The target is a regulator of ribonuclease activity B domain-containing protein from Bhargavaea, possibly represented here by a single domain. The binder is a 118-residue nanobody, and both chains are numbered sequentially rather than by an antibody scheme.

Target sequence: MFPNDDDGLVLQMLKDEGIDFSIPQPLDFAISCPDKRSAKKILKALKREGFTAEIEEDEGEWSCYAFVVTHLDYDTIVEIQERLHQLATPFDGQSDGWGVMVVPED

Starting nanobody: QVQLVQSGGGLVQAGGSLRLSCAASVRRFLIHTMGWYRQAPGKQRELVADITYNGNTNYADSGKGRFTISRDNAKNTVYLQMNRLKPEDTAVYYCHATFFSPRLASAWGQGTQVTVSS

The site spans a helical face that includes the target's Met13, Leu14 and Glu17, a strand and loop running from Asp96 to Val102, and an acidic patch formed by Asp28, Glu54 and Glu56. All structures and outcomes here are computed predictions that no measurement has verified. Each design is compared with its parent, the best sequence up to that point.

## Design 1

Leu30Arg: predicted binding deteriorates relative to the parent. Leu30, in the binder's CDR1, rests against the target's Ile19, Val100 and Val102 and forms a backbone hydrogen bond with Val100. With arginine, no reliable binding pose emerges, plausibly because a long, charged side chain suits this nonpolar surface poorly. The swap is dropped.

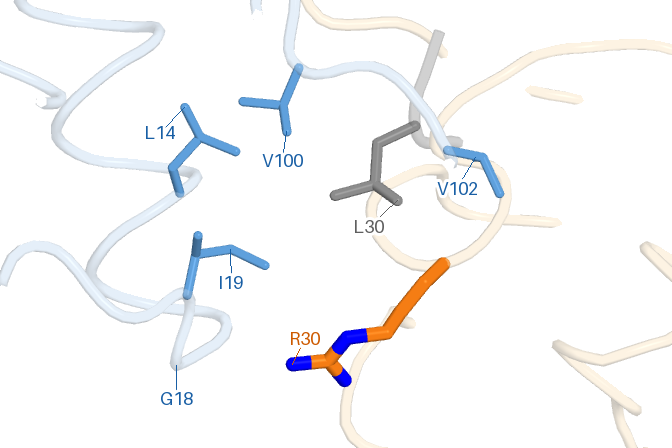
Leu30Arg laid onto the parent's pose near the target's Ile19, Val100 and Val102, with the old side chain gray, the new one orange and target residues blue. In every panel, a dashed line is a polar contact in that particular model; the text counts only contacts that most of the models share.

## Design 2

Ser101Leu renders the binder less sticky in the prediction. The binder's Ser101, in CDR3, only grazes the target's Val10 and Trp98, yet the leucine variant cannot be placed with confidence. The position may lack room for a bulky nonpolar group, and serine stays.

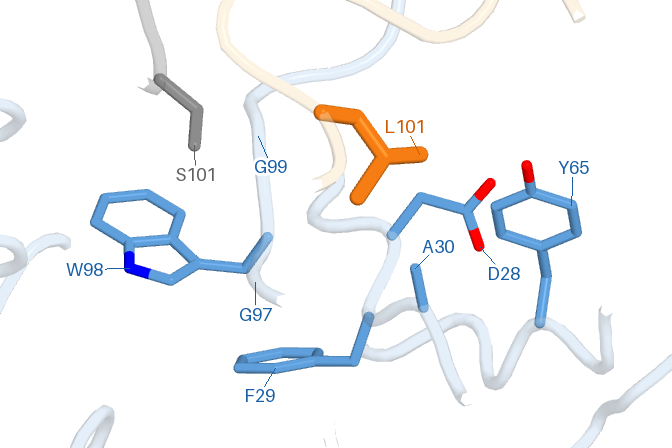
Ser101Leu laid onto the parent's pose, near the target's Tyr65, Trp98 and Gly99.

## Design 3

Once Tyr53Arg/Asn54Val is made, the binder is expected to grip more loosely than the parent. Both original CDR2 residues contact the target's Glu17 and hydrogen-bond to it through their backbones, and Tyr53 also lies against the target's Ile19. The variant has no dependable pose, even with a positive charge introduced near the glutamate. The two effects cannot be separated, and neither swap is kept.

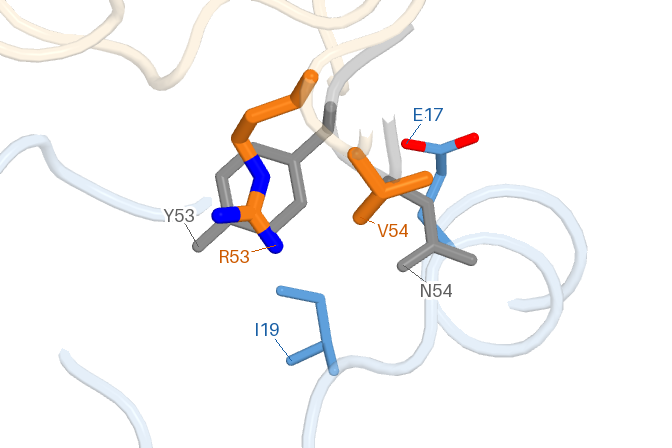
Tyr53Arg/Asn54Val with the target's Glu17 and Ile19.

## Design 4

The predicted affinity with Phe29Pro roughly equals the parent's. The CDR1 phenylalanine touches the target's Asp28, Tyr65, Trp98 and Gly99, whereas proline merely brushes Val100 and Met101. The binder's His32 gains contact with the target's Met13, while its Leu30 loses contact with Val102. The aromatic ring therefore seems dispensable here, but the swap brings no gain and is set aside.

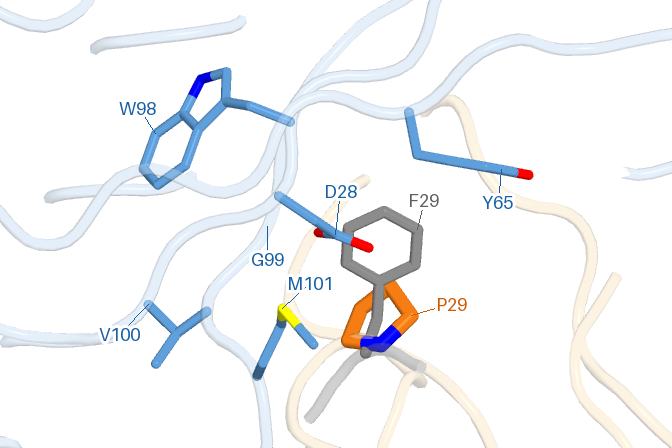
Phe29Pro with the target's Asp28, Tyr65, Trp98 and Val100.

## Design 5

Arg28Asp: modelled binding improves over the parent. The binder's Arg28, in CDR1, forms salt bridges with the target's Asp28, Glu54 and Glu56 and leans on Tyr65. Aspartate gives these up, instead contacting the target's Val102 and forming a backbone hydrogen bond with it. Charge alone would suggest the opposite result, so the gain may come from the loop's new backbone pairing. This design becomes the parent.

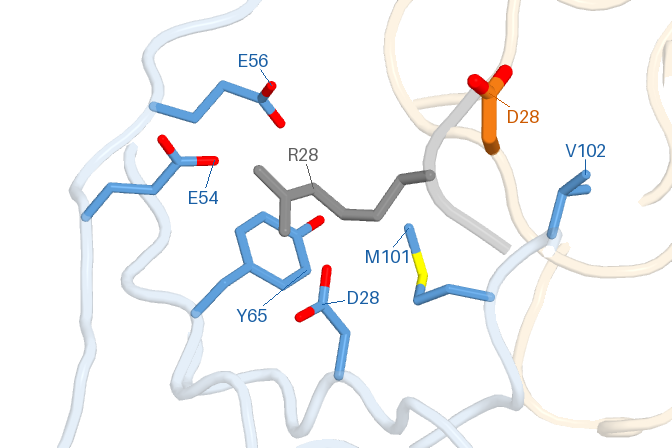
Arg28Asp with the target's Asp28, Glu54, Glu56 and Val102.

## Design 6

Phe29Ser/Leu30Phe makes the binder far less sticky in the model. In the parent, the binder's Phe29 contacts the target's Asp28, Gly99 and Met101, while Leu30 nestles against Ile19 and Val100 to Val102. Shrinking one side chain while enlarging its neighbor leaves no credible pose. This design alone cannot show which swap is responsible, and both are discarded.

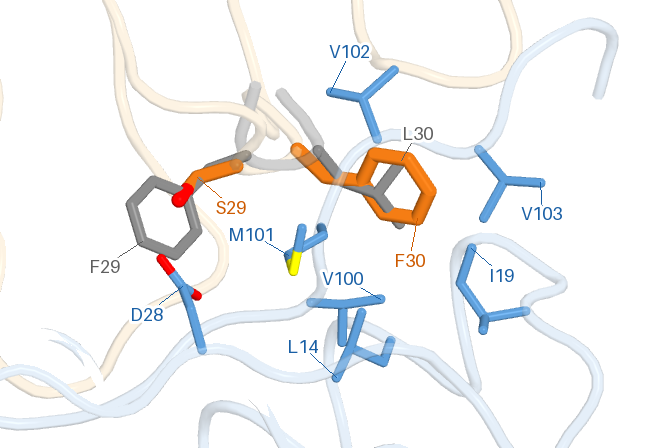
Phe29Ser/Leu30Phe with the target's Ile19, Asp28, Val100 and Met101.

## Design 7

With Leu30Phe alone, the binder is predicted to hold the target far more loosely than the parent does. The pose is again uncertain, so this swap is sufficient for a loss like that of the previous pair. Phenylalanine is nonpolar, like leucine, which suggests that the surface around the target's Ile19 and Val100 also selects for size and shape. Leucine stays.

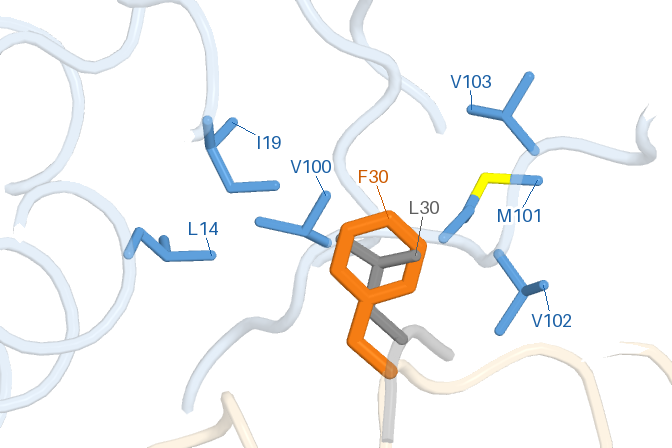
Leu30Phe with the target's Leu14, Ile19, Val100 and Val102.

## Design 8

The computed affinity conferred by Pro102Ser exceeds the parent's. The CDR3 proline only skims the target's Val10. Serine contacts Asp6 and hydrogen-bonds to the backbone of Trp98 through both its own backbone and its hydroxyl. Unlike proline, it has an amide hydrogen to donate, which probably helps CDR3 pair with the target strand.

The binder's Phe100 also gains packing and a backbone bond with the target's Val100. The binder's His32 picks up Met13 but loses its hydrogen bond to Glu17, and Leu30 leaves Ile19. The swap is carried forward.

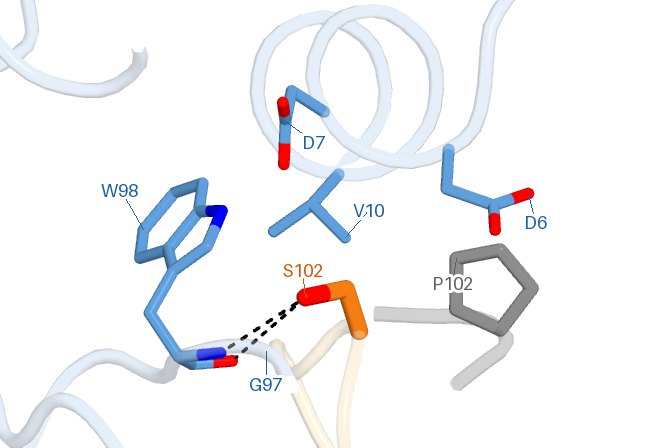
Pro102Ser with the old binder laid onto the new pose, near the target's Asp6, Val10 and Trp98.

## Design 9

Leu30Ile: predicted binding falls far below the parent's. Isoleucine keeps the backbone bond to the target's Val100 and adds contact with Met101 and Val102. Elsewhere, the binder's His32 regains its bond to Glu17, but Tyr53 loses its backbone bond to that residue, Phe100 stops packing against Val100, and Arg103 loses a bond to the target's Ser63. Branching close to the backbone may disturb how the loops sit, despite the added local contact. The swap is dropped.

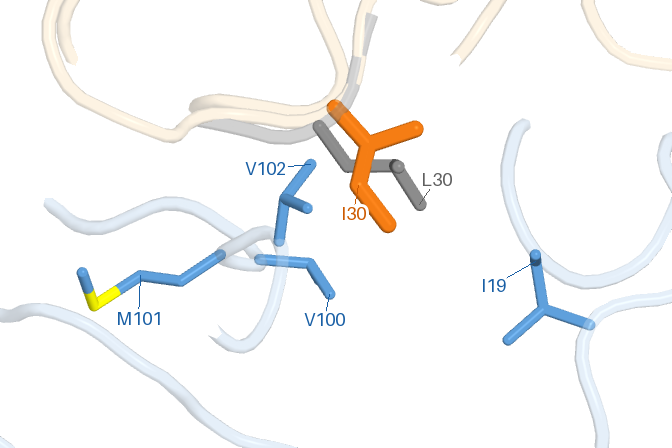
Leu30Ile with the target's Ile19, Val100, Met101 and Val102.

## Design 10

Arg27Leu/Arg103His renders the binder stickier in the prediction. In the parent, it is the binder's Arg27, in CDR1, that pairs with the acidic patch. Leucine abandons those salt bridges for nonpolar contact with the target's Val102. In CDR3, histidine preserves arginine's contacts with the target's Ala30, Tyr65 and Gly97, loses the bond to Ser63, and adds contact with Trp98 and hydrogen bonds to Asp96.

The binder's Thr52 also gains a bond to Glu17, while its Phe29 and Asn76 lose contact with Met101 and Val102, respectively. A compact polar ring may fit well beside the strand, but neither swap can be credited alone. Both are kept.

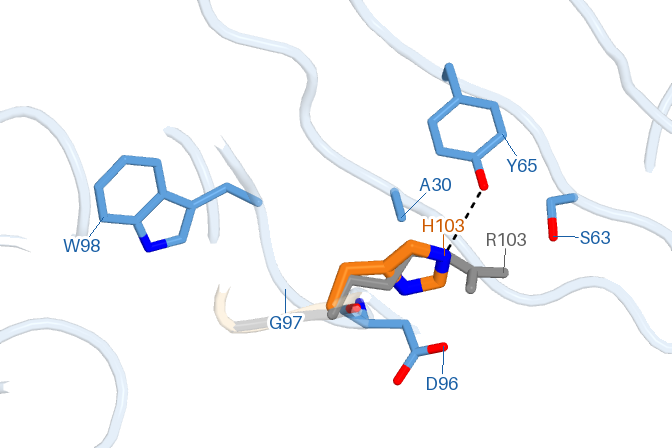
Arg103His with the target's Ala30, Tyr65, Asp96 and Trp98.

## Design 11

Once Tyr53Ser/Phe100Ala is made, the expected grip is far looser than the parent's. The binder's Tyr53 covers the target's Glu17 and Ile19, and its Phe100, in CDR3, lies across Met13, Leu14 and Glu17. Without these rings, no trustworthy pose is found. Lost packing around the helix is a likely cause, though each swap's share is unknown. Neither is retained.

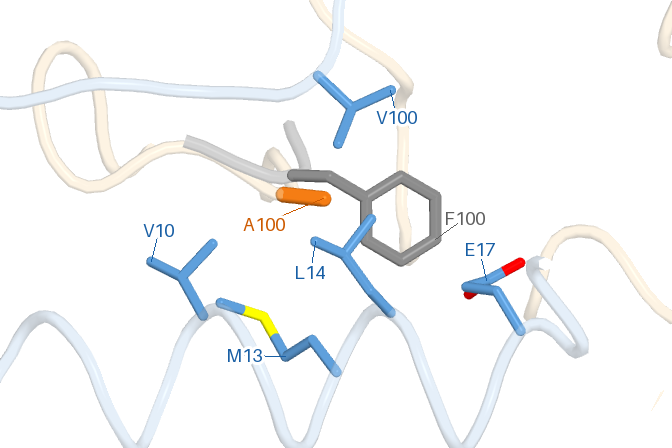
Phe100Ala with the target's Met13, Leu14, Glu17 and Val100.

## Design 12

The predicted affinity with Asp28Arg surpasses the parent's. The binder's original arginine returns, restoring salt bridges to the target's Asp28, Glu54 and Glu56 and contact with Tyr65. This time the backbone bond to Val102 is also present, and the binder's Gln1 gains contact with the target's Asp58.

Context probably explains why both this swap and its reverse help. Leu27 has left the acidic patch without a partner, and Arg28 can now supply one while keeping the backbone pairing. This design becomes the parent.

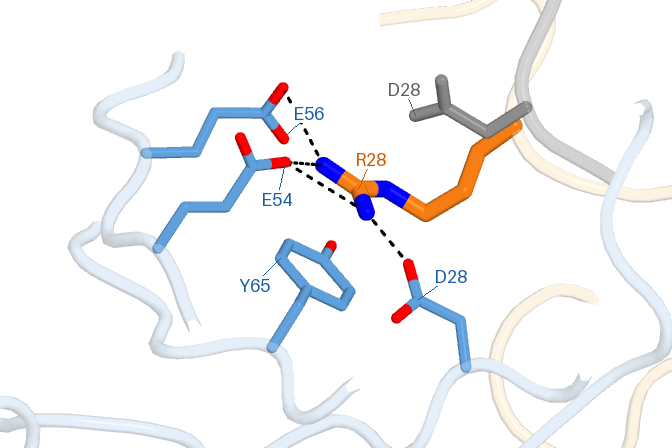
Asp28Arg with the target's Asp28, Glu54, Glu56 and Tyr65.

## Design 13

Ser101Asp: computed binding holds about steady. The binder's Ser101 now hydrogen-bonds to the backbone of the target's Trp98, whereas aspartate only grazes Val10, Trp98 and Gly99. The binder's His103 loses its contacts with Ala30 and Gly97 and its bond to Tyr65, while Leu104 reaches Met13. Small polar residues seem better tolerated here than leucine, but serine stays.

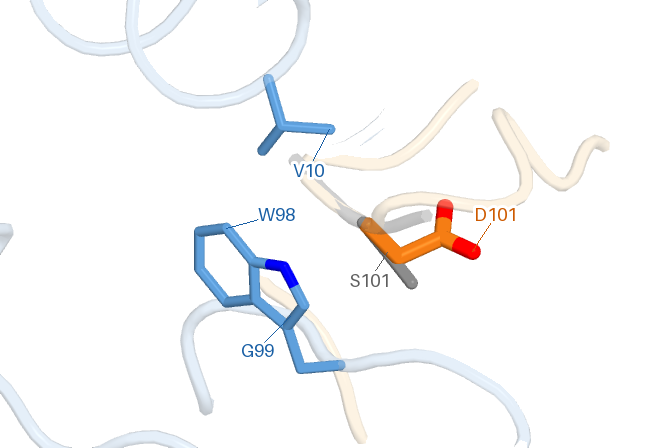
Ser101Asp with the target's Val10, Trp98 and Gly99.

## Design 14

Phe99Tyr leaves the binder less sticky in the model. Either ring at this CDR3 position makes only glancing contact with the target's Met13, and the one change elsewhere is a new backbone bond from the binder's Gln1 to the target's Asp58. The contacts do not explain the loss, and the swap is dropped.

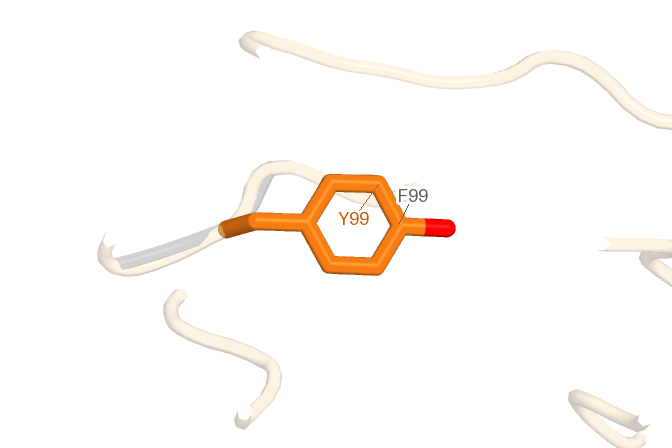
Phe99Tyr, with no target residue close enough to be drawn.

## Design 15

With Tyr53Leu/Phe100Trp, the binder is predicted to grip far more loosely than the parent. Tryptophan retains phenylalanine's contacts and adds packing against the target's Val100, but leucine makes no lasting contact. The binder's Thr52 also lets go of Glu17, and His32 of Met13. CDR2 appears to loosen from the helix, whether through loss of the tyrosine or crowding by the larger ring. Both swaps are discarded.

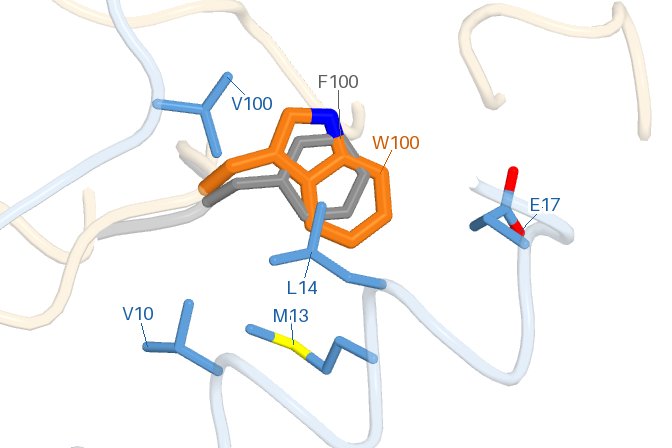
Phe100Trp with the target's Met13, Leu14, Glu17 and Val100.

## Design 16

The modelled affinity with Phe99Val trails the parent's. Valine, like phenylalanine, scarcely reaches the target's Met13. The binder's His103 loses its contact with Ala30 and its bond to Tyr65, and Gln1 leaves Asp58. Since tyrosine also fares worse, Phe99 may support the shape of CDR3, although the contacts cannot establish this. The parent is retained.

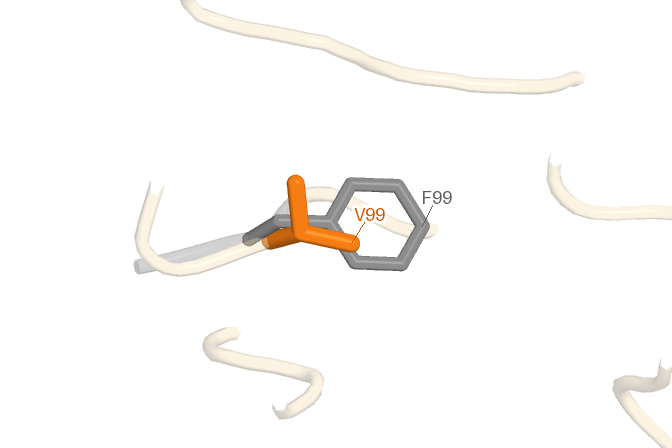
Phe99Val, with no target residue near enough to be shown.

## Final design

Design 12 is the best overall, with a confidently modelled interface and predicted binding far better than that of the starting nanobody. Its net changes are Arg27Leu/Pro102Ser/Arg103His.

Final sequence: QVQLVQSGGGLVQAGGSLRLSCAASVLRFLIHTMGWYRQAPGKQRELVADITYNGNTNYADSGKGRFTISRDNAKNTVYLQMNRLKPEDTAVYYCHATFFSSHLASAWGQGTQVTVSS

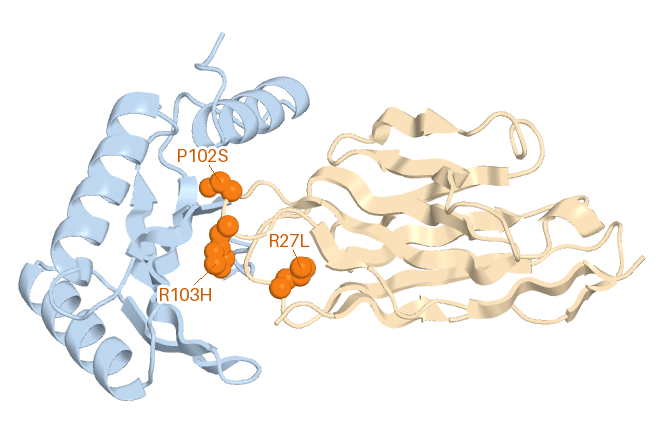
The whole final complex, with the target pale blue, the binder pale orange and the side chains that differ from the start as orange spheres.

The predictions favor a binder that pairs its backbone with the target's Trp98, Val100 and Val102, using positions 28, 30, 100, 102 and 103. Position 102 does better with serine than with proline. Position 30 needs leucine specifically among the residues tried, as arginine, phenylalanine and even isoleucine all fare worse. Arginine at 28 suits the acidic patch when the backbone pairing is preserved, alongside the jointly introduced Leu27 and His103.

On the helical side, the predictions favor keeping the binder's Tyr53 and Phe100, with Thr52 and Asn54 helping to surround the target's Glu17, although the evidence comes only from paired swaps. They also favor a small polar residue at binder position 101 and phenylalanine at 99, while position 29 tolerates losing its ring. Charge or extra bulk at 30 and a bulky nonpolar group at 101 are best avoided, as is accepting added local contact at the expense of contacts in the other loops.